The target is a tetratricopeptide repeat-containing protein from Microbacteriaceae. Its binding site is a mostly helical surface that mixes nonpolar patches with charged side chains, and the binder is an 86-residue minibinder. All structures and binding effects described here are computed, and none is measured.

Target sequence: MLLRLLGRLDEAYEVANEAVRQARFTGDREQLLGARIRRAQVLQYQGKTDEAVVELTGCVDEARGREWTGLEAFAVQSRGKVHFDAGDYENALADMTAAVFLREKLGASPAEIQAALTAVAVVQSALEAQRASAWAPGSGSGSESRSEPNDEGGGDHA

Starting binder sequence: SPLEVIEAELFWFTDNPMLREAIRDFVREAEEAGEDDEIDVLERLIRLLERRLEEAREEGDEVNAVDITAAIVAAERRLERLRRRR

Computed backbone of the complex, before any changes:
Amino acid sequence: MLLRLLGRLDEAYEVANEAVRQARFTGDREQLLGARIRRAQVLQYQGKTDEAVVELTGCVDEARGREWTGLEAFAVQSRGKVHFDAGDYENALADMTAAVFLREKLGASPAEIQAALTAVAVVQSALEAQRASAWAPGSGSGSESRSEPNDEGGGDHA
Amino acid sequence: SPLEVIEAELFWFTDNPMLREAIRDFVREAEEAGEDDEIDVLERLIRLLERRLEEAREEGDEVNAVDITAAIVAAERRLERLRRRR
Repeated sequence: MLLRLLGRLDEAYEVANEAVRQARFTGDREQLLGARIRRAQVLQYQGKTDEAVVELTGCVDEARGREWTGLEAFAVQSRGKVHFDAGDYENALADMTAAVFLREKLGASPAEIQAALTAVAVVQSALEAQRASAWAPGSGSGSESRSEPNDEGGGDHA
Repeated sequence: SPLEVIEAELFWFTDNPMLREAIRDFVREAEEAGEDDEIDVLERLIRLLERRLEEAREEGDEVNAVDITAAIVAAERRLERLRRRR
């Protein structure tokens, strides 16, 4: 399993990197930016978190400067996912929220906006759980002495 | 719900419309079937994505191949986390 996954990531990186080289040769800068975002997503899964954030930040800045709002949304969303996987839920929330605003600006469908809002809600819940852990979990009421992890059996339809 | 989290992680990850539609349709079918075993659902999703990856490779579709591979990786990481907590 792990060795198979690493082989897929290496192959994906080679393909993504070739797409970057091809777009650079053709001079199609919009295609180039899209290829860079995709390559950075592969870097994230290779565990190169800081490198992915740096690349995606550059992609956000270029998309914004060129007024390519669709690519800006894609780059910001991708950076938010990198932050989320790294447990940086504050930066993840900022990026995912920004992506919603950008997709609204683009006139994205109601279904696409709802999916984006669902992702924001997932990040918000993770942030709240992280903050609750940091603030003396369990001692805030004093008398309940212990708790179990959340019971998954009760939440499926909620 | 577990299926909503899967959809959000994978759907939000990509801007590829074909892949987003495939994931949304797959999750909808799983919900309609009443499937609630997240591990089984992810294993089936990975098999679907692997078939789509082979098709993309045969057609020389590099953009789809990268996007599908990333989705497989994301699904496999989620699956690994779930198996460790069981």

In the starting model, binder helix 4 lies along target R8, V15, R38 and Y45, while helix 1 reaches target Q77, M96 and A119. Each candidate is made from, and compared with, the template, meaning the best design so far.

## Candidate 1

E50Y replaces a helix 3 glutamate that forms salt bridges with target R4 and R8. The variant's predicted affinity decreases, and the template stands. No reliable pose emerges, but tyrosine presumably cannot make up for the lost negative charge beside these arginines.

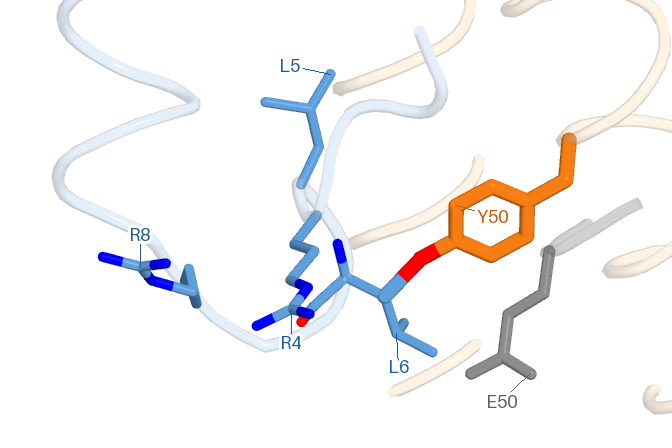
E50Y near target R4, L5 and R8, with the old side chain in gray, the new one in orange and target residues in blue. In every panel, a dashed line is a polar contact in that particular model; the discussion ignores those that don't recur across predictions.

## Candidate 2

V66K replaces a helix 4 valine resting against target V15 and A16. The variant is predicted to associate far less readily than the template and is dropped. Its placement is uncertain, although a long, charged side chain probably suits this nonpolar patch poorly.

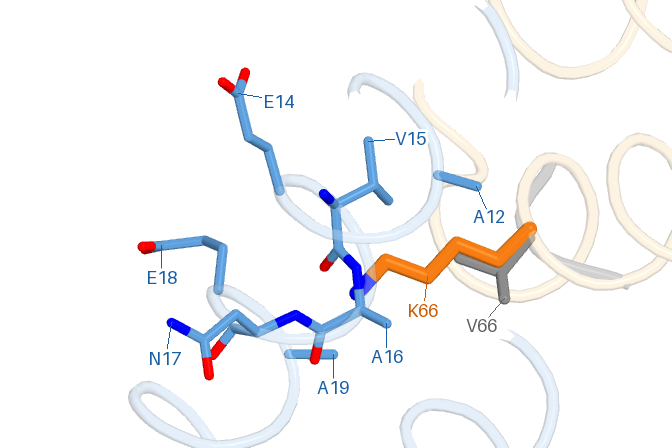
V66K, laid onto the template's pose, near target A12, V15, A16 and A19.

## Candidate 3

F11R/E76K replaces a helix 1 phenylalanine touching target A115 and a helix 4 glutamate grazing target L5 and R8. With both replacements, the binder's modelled hold loosens greatly, and neither is kept. The new contacts cannot be assigned with confidence. Repulsion between binder K76 and target R8 is plausible, but the effects of the two replacements cannot be separated.

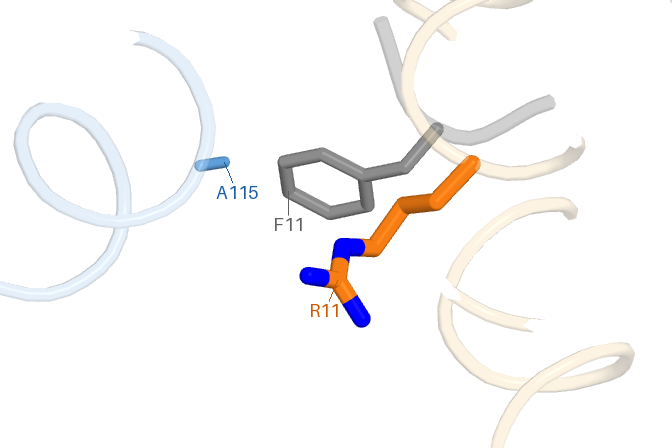
F11R beside target A115.

## Candidate 4

F11I/V73L replaces the same phenylalanine at target A115, along with a helix 4 valine contacting target L5, L9 and Y45. The pair is best read as neutral for predicted binding, so the template stays. Binder I11 only brushes target Q77 and A115, while L73 meets target R8 and L9. Binder V66 gains contact with target R38, and binder E62 leaves target V15. These shifts may offset one another.

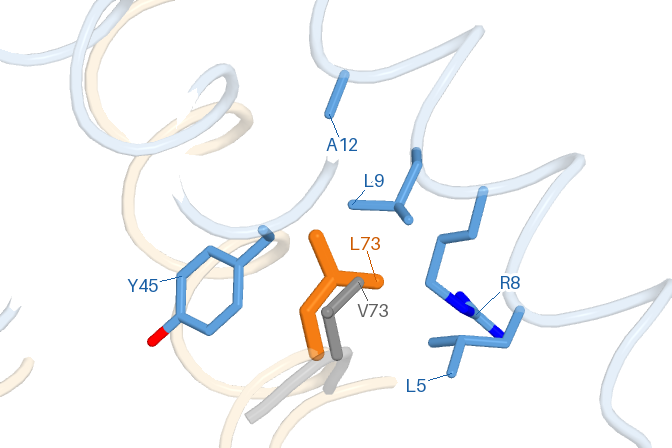
V73L among target L5, R8, L9 and Y45.

## Candidate 5

R57Y replaces a helix 3 arginine that is salt-bridged to target E11. If it is made, the binder is expected to bind equally well, and the template is retained. The tyrosine merely skims target E11, A12 and V15, which suggests that the lost bridge contributes little.

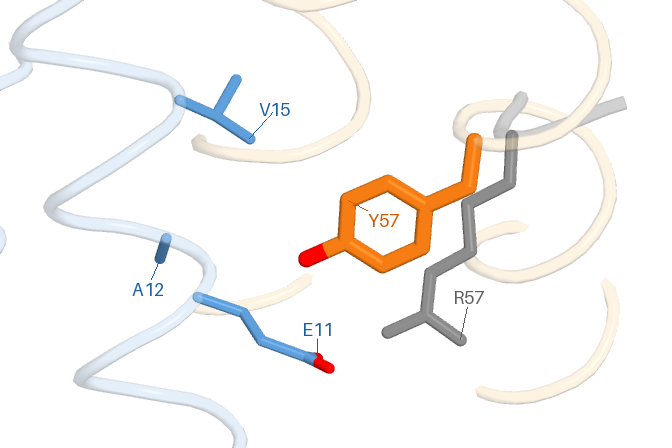
R57Y near target E11, A12 and V15.

## Candidate 6

E9Q replaces a helix 1 glutamate that lacks any persistent target contact. Versus the template, the variant is predicted to be an equally good binder and is not adopted. Glutamine is similarly unengaged, which probably explains the result, although binder A70 now settles against target Y45.

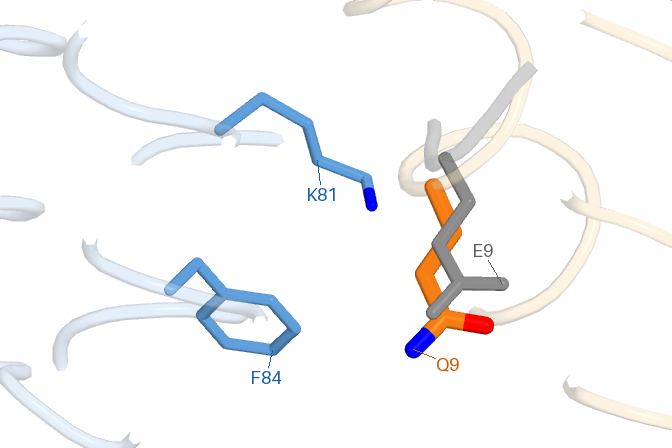
E9Q with target K81 and F84.

## Candidate 7

D67Q replaces a helix 4 aspartate that lies against target R38 and pairs with its charge. Predicted affinity is maintained, and the template stands. Glutamine keeps the contact without the salt bridge, while binder D15 switches its bridge from target R103 to R38. This switch may compensate, as may new contacts from binder V5 and R24 to target V122 and A111, respectively.

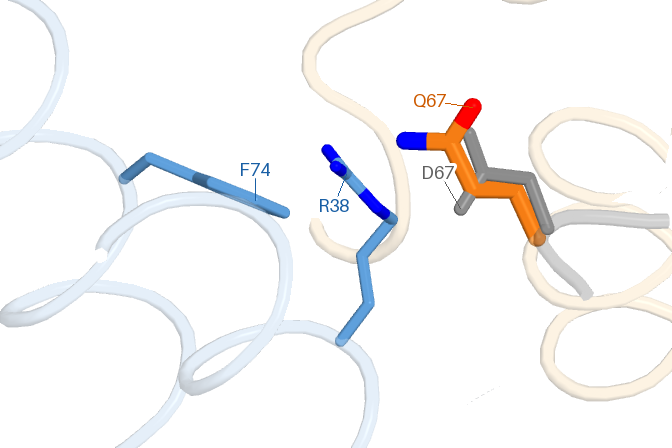
D67Q near target R38 and F74.

## Candidate 8

A70L replaces a helix 4 alanine in marginal contact with target Y45. The variant is predicted to associate far more readily and becomes the template. Leucine nestles against target Q41, V42 and Y45, apparently filling space that alanine leaves empty and burying more nonpolar surface. Binder V73 also gains contact with target R8, while binder R77 loses its packing against Y45.

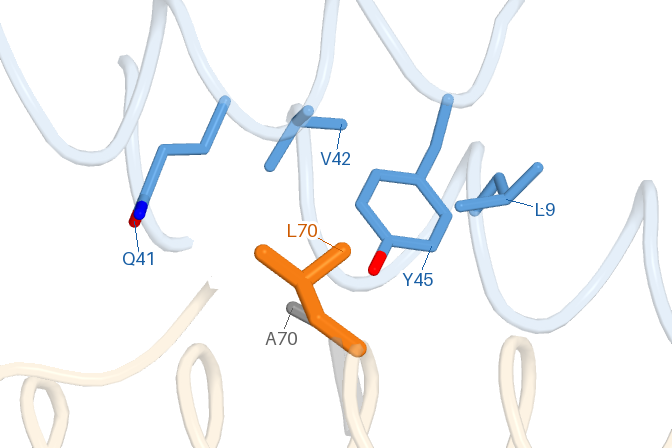
A70L among target L9, Q41, V42 and Y45.

## Candidate 9

L70T replaces the leucine now seated against target Q41, V42 and Y45. With threonine, the computed hold loosens, so leucine is kept. Binder T70 reaches only Y45, and the shifts at binder V73 and R77 reverse. Like alanine, threonine is probably too short for this space, and it is also more polar than leucine.

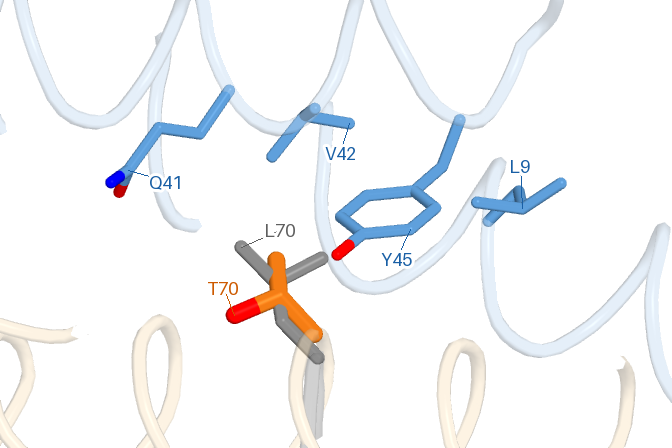
L70T among target L9, Q41, V42 and Y45.

## Candidate 10

W12M replaces a helix 1 tryptophan that, in this template, contacts target K81, F84, M96 and A119. The replacement amounts to a predicted loss for binding and is set aside. Methionine keeps those partners and adds target V122, and the binder gains hydrogen bonds to target Q77. However, binder R20 loses its salt bridge to target E112, and binder V73 leaves target R8. These mixed changes do not clearly explain the result, though a broad, rigid ring may fit better than a flexible chain.

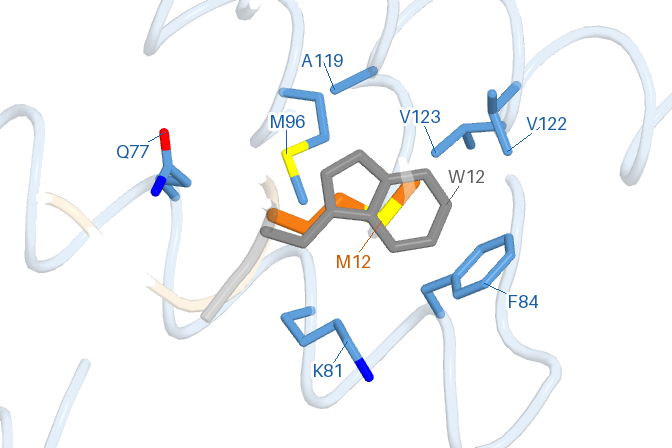
W12M among target Q77, K81, F84, M96 and A119.

## Candidate 11

V63P/A74R replaces two helix 4 residues, a valine touching target R38 and an alanine touching target Y45. If both replacements are made, the binder is expected to bind far better, and this variant becomes the template. Proline stays against R38, and arginine hydrogen-bonds to Y45. Binder F11 gains contact with target K81 and M96, including a backbone hydrogen bond to K81, while salt bridges to target R103 and E112 disappear. Proline may steady the start of the helix and arginine may anchor it further along, but neither can be credited alone.

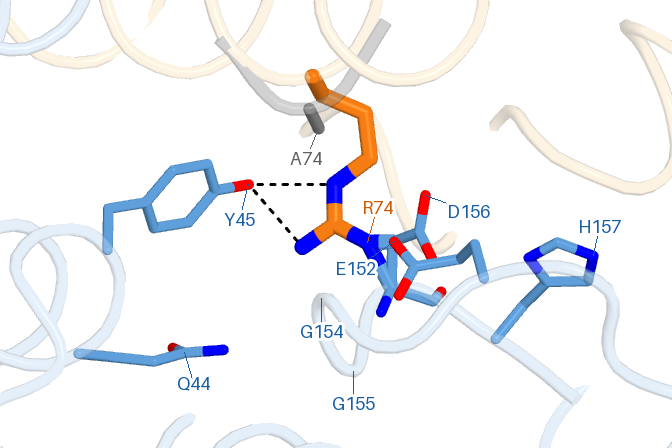
A74R near target Q44, Y45, D156 and H157.

## Candidate 12

E62S replaces a helix 4 glutamate lying over target V15 and A19. Versus the template, the variant is modelled as an equally good binder and is not carried forward. Serine scarcely reaches either residue, so this contact appears dispensable.

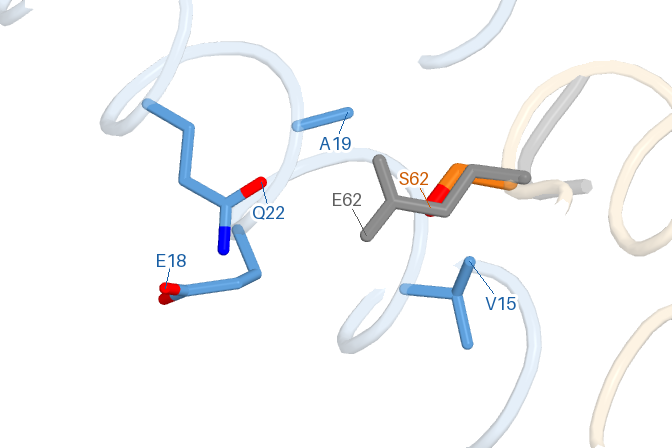
E62S near target V15, E18, A19 and Q22.

## Candidate 13

F11A/W12F replaces adjacent aromatic residues in helix 1. Both contact target K81, M96 and A119, with the phenylalanine also reaching target Q77 and A116, and the tryptophan target F84. Computed affinity is maintained, and the template is unchanged. Binder A11 disengages, while F12 lies against target F84, M96, A119, V122 and V123 and makes a backbone hydrogen bond to K81. Binder F13 gains contacts with target K81, F84 and D85, so the neighbouring rings may cover for the missing one.

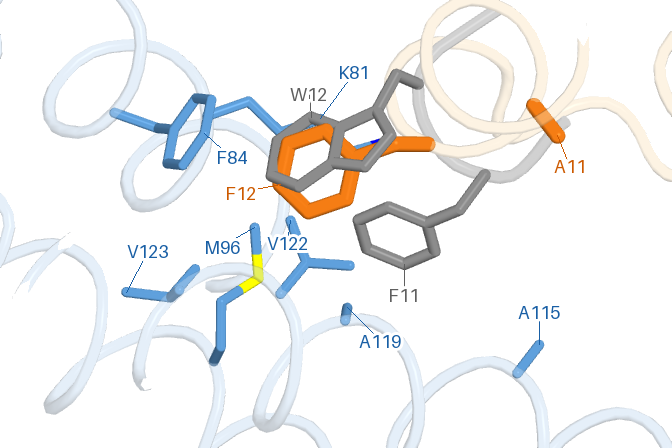
F11A/W12F among target K81, F84, M96, A119 and V122.

## Candidate 14

V73Y replaces the helix 4 valine now set against target R8, L9 and Y45. The variant is predicted to associate less readily than the template, so valine stays. Tyrosine contacts target L5, L9 and Y45, and binder R57 and E76 gain packing against target E11 and R4, respectively. However, binder R77 loses its hydrogen bond to the Y45 backbone. Since leucine is tolerated here in candidate 4, the bulkier ring may exceed the available room.

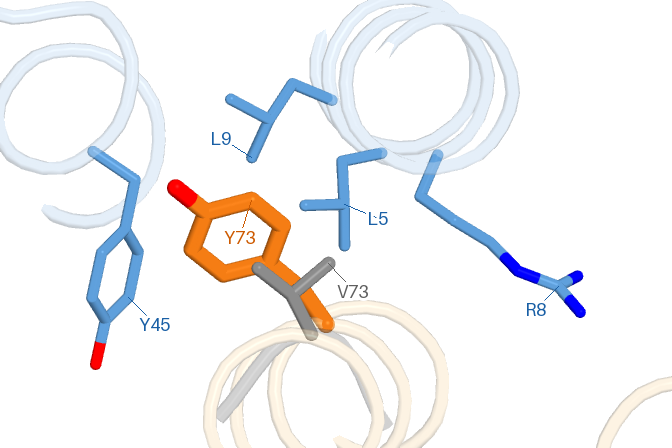
V73Y among target L5, R8, L9 and Y45.

## Candidate 15

R57K replaces the helix 3 arginine paired with target E11. With lysine, the predicted hold is unchanged, and the template stands. The salt bridge persists, although the similar outcome with tyrosine suggests that the position is simply permissive.

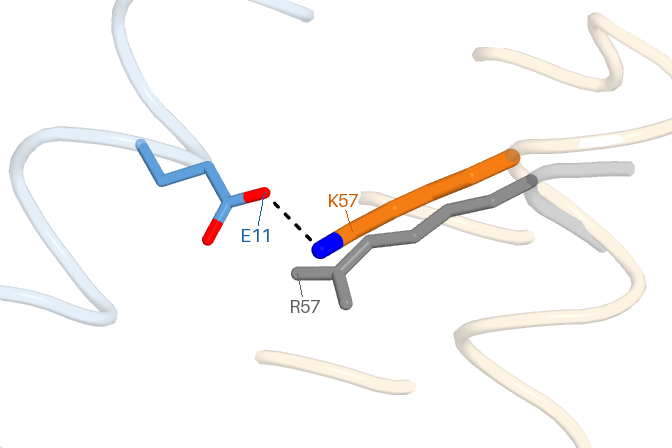
R57K beside target E11.

## Final design and target preferences

The best design is candidate 11, which carries V63P/A70L/A74R relative to the start. It is predicted to bind far better than the starting binder, with a confidently modelled interface.

Final binder sequence: SPLEVIEAELFWFTDNPMLREAIRDFVREAEEAGEDDEIDVLERLIRLLERRLEEAREEGDEPNAVDITLAIVRAERRLERLRRRR

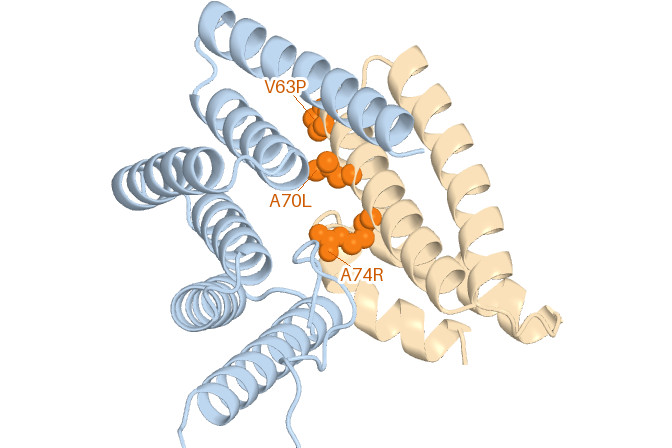
The whole final complex, with the target in pale blue, the binder in pale orange and the V63P/A70L/A74R side chains as orange spheres.

The predictions favor a binder that presents a nonpolar ridge on helix 4. Leucine at position 70, against target Q41, V42 and Y45, has the clearest support, flanked by aliphatic residues of modest size at 66 and 73. Proline at 63 and arginine at 74 are favored as a pair. On helix 1, the models prefer an aromatic ring at 12, facing target F84, M96 and A119, while the ring at 11 appears dispensable in some combinations. An acidic residue at binder position 50 suits target R8, and binder E76 pairs with target R4 and R8 in the final model, although its contribution is not isolated.

The predictions disfavor lysine at binder position 66, short side chains at 70, tyrosine at 50 or 73, methionine at 12, and positive charges introduced together at 11 and 76. Binder positions 9, 57, 62 and 67 accept the replacements tried with little predicted effect, even where a salt bridge is lost.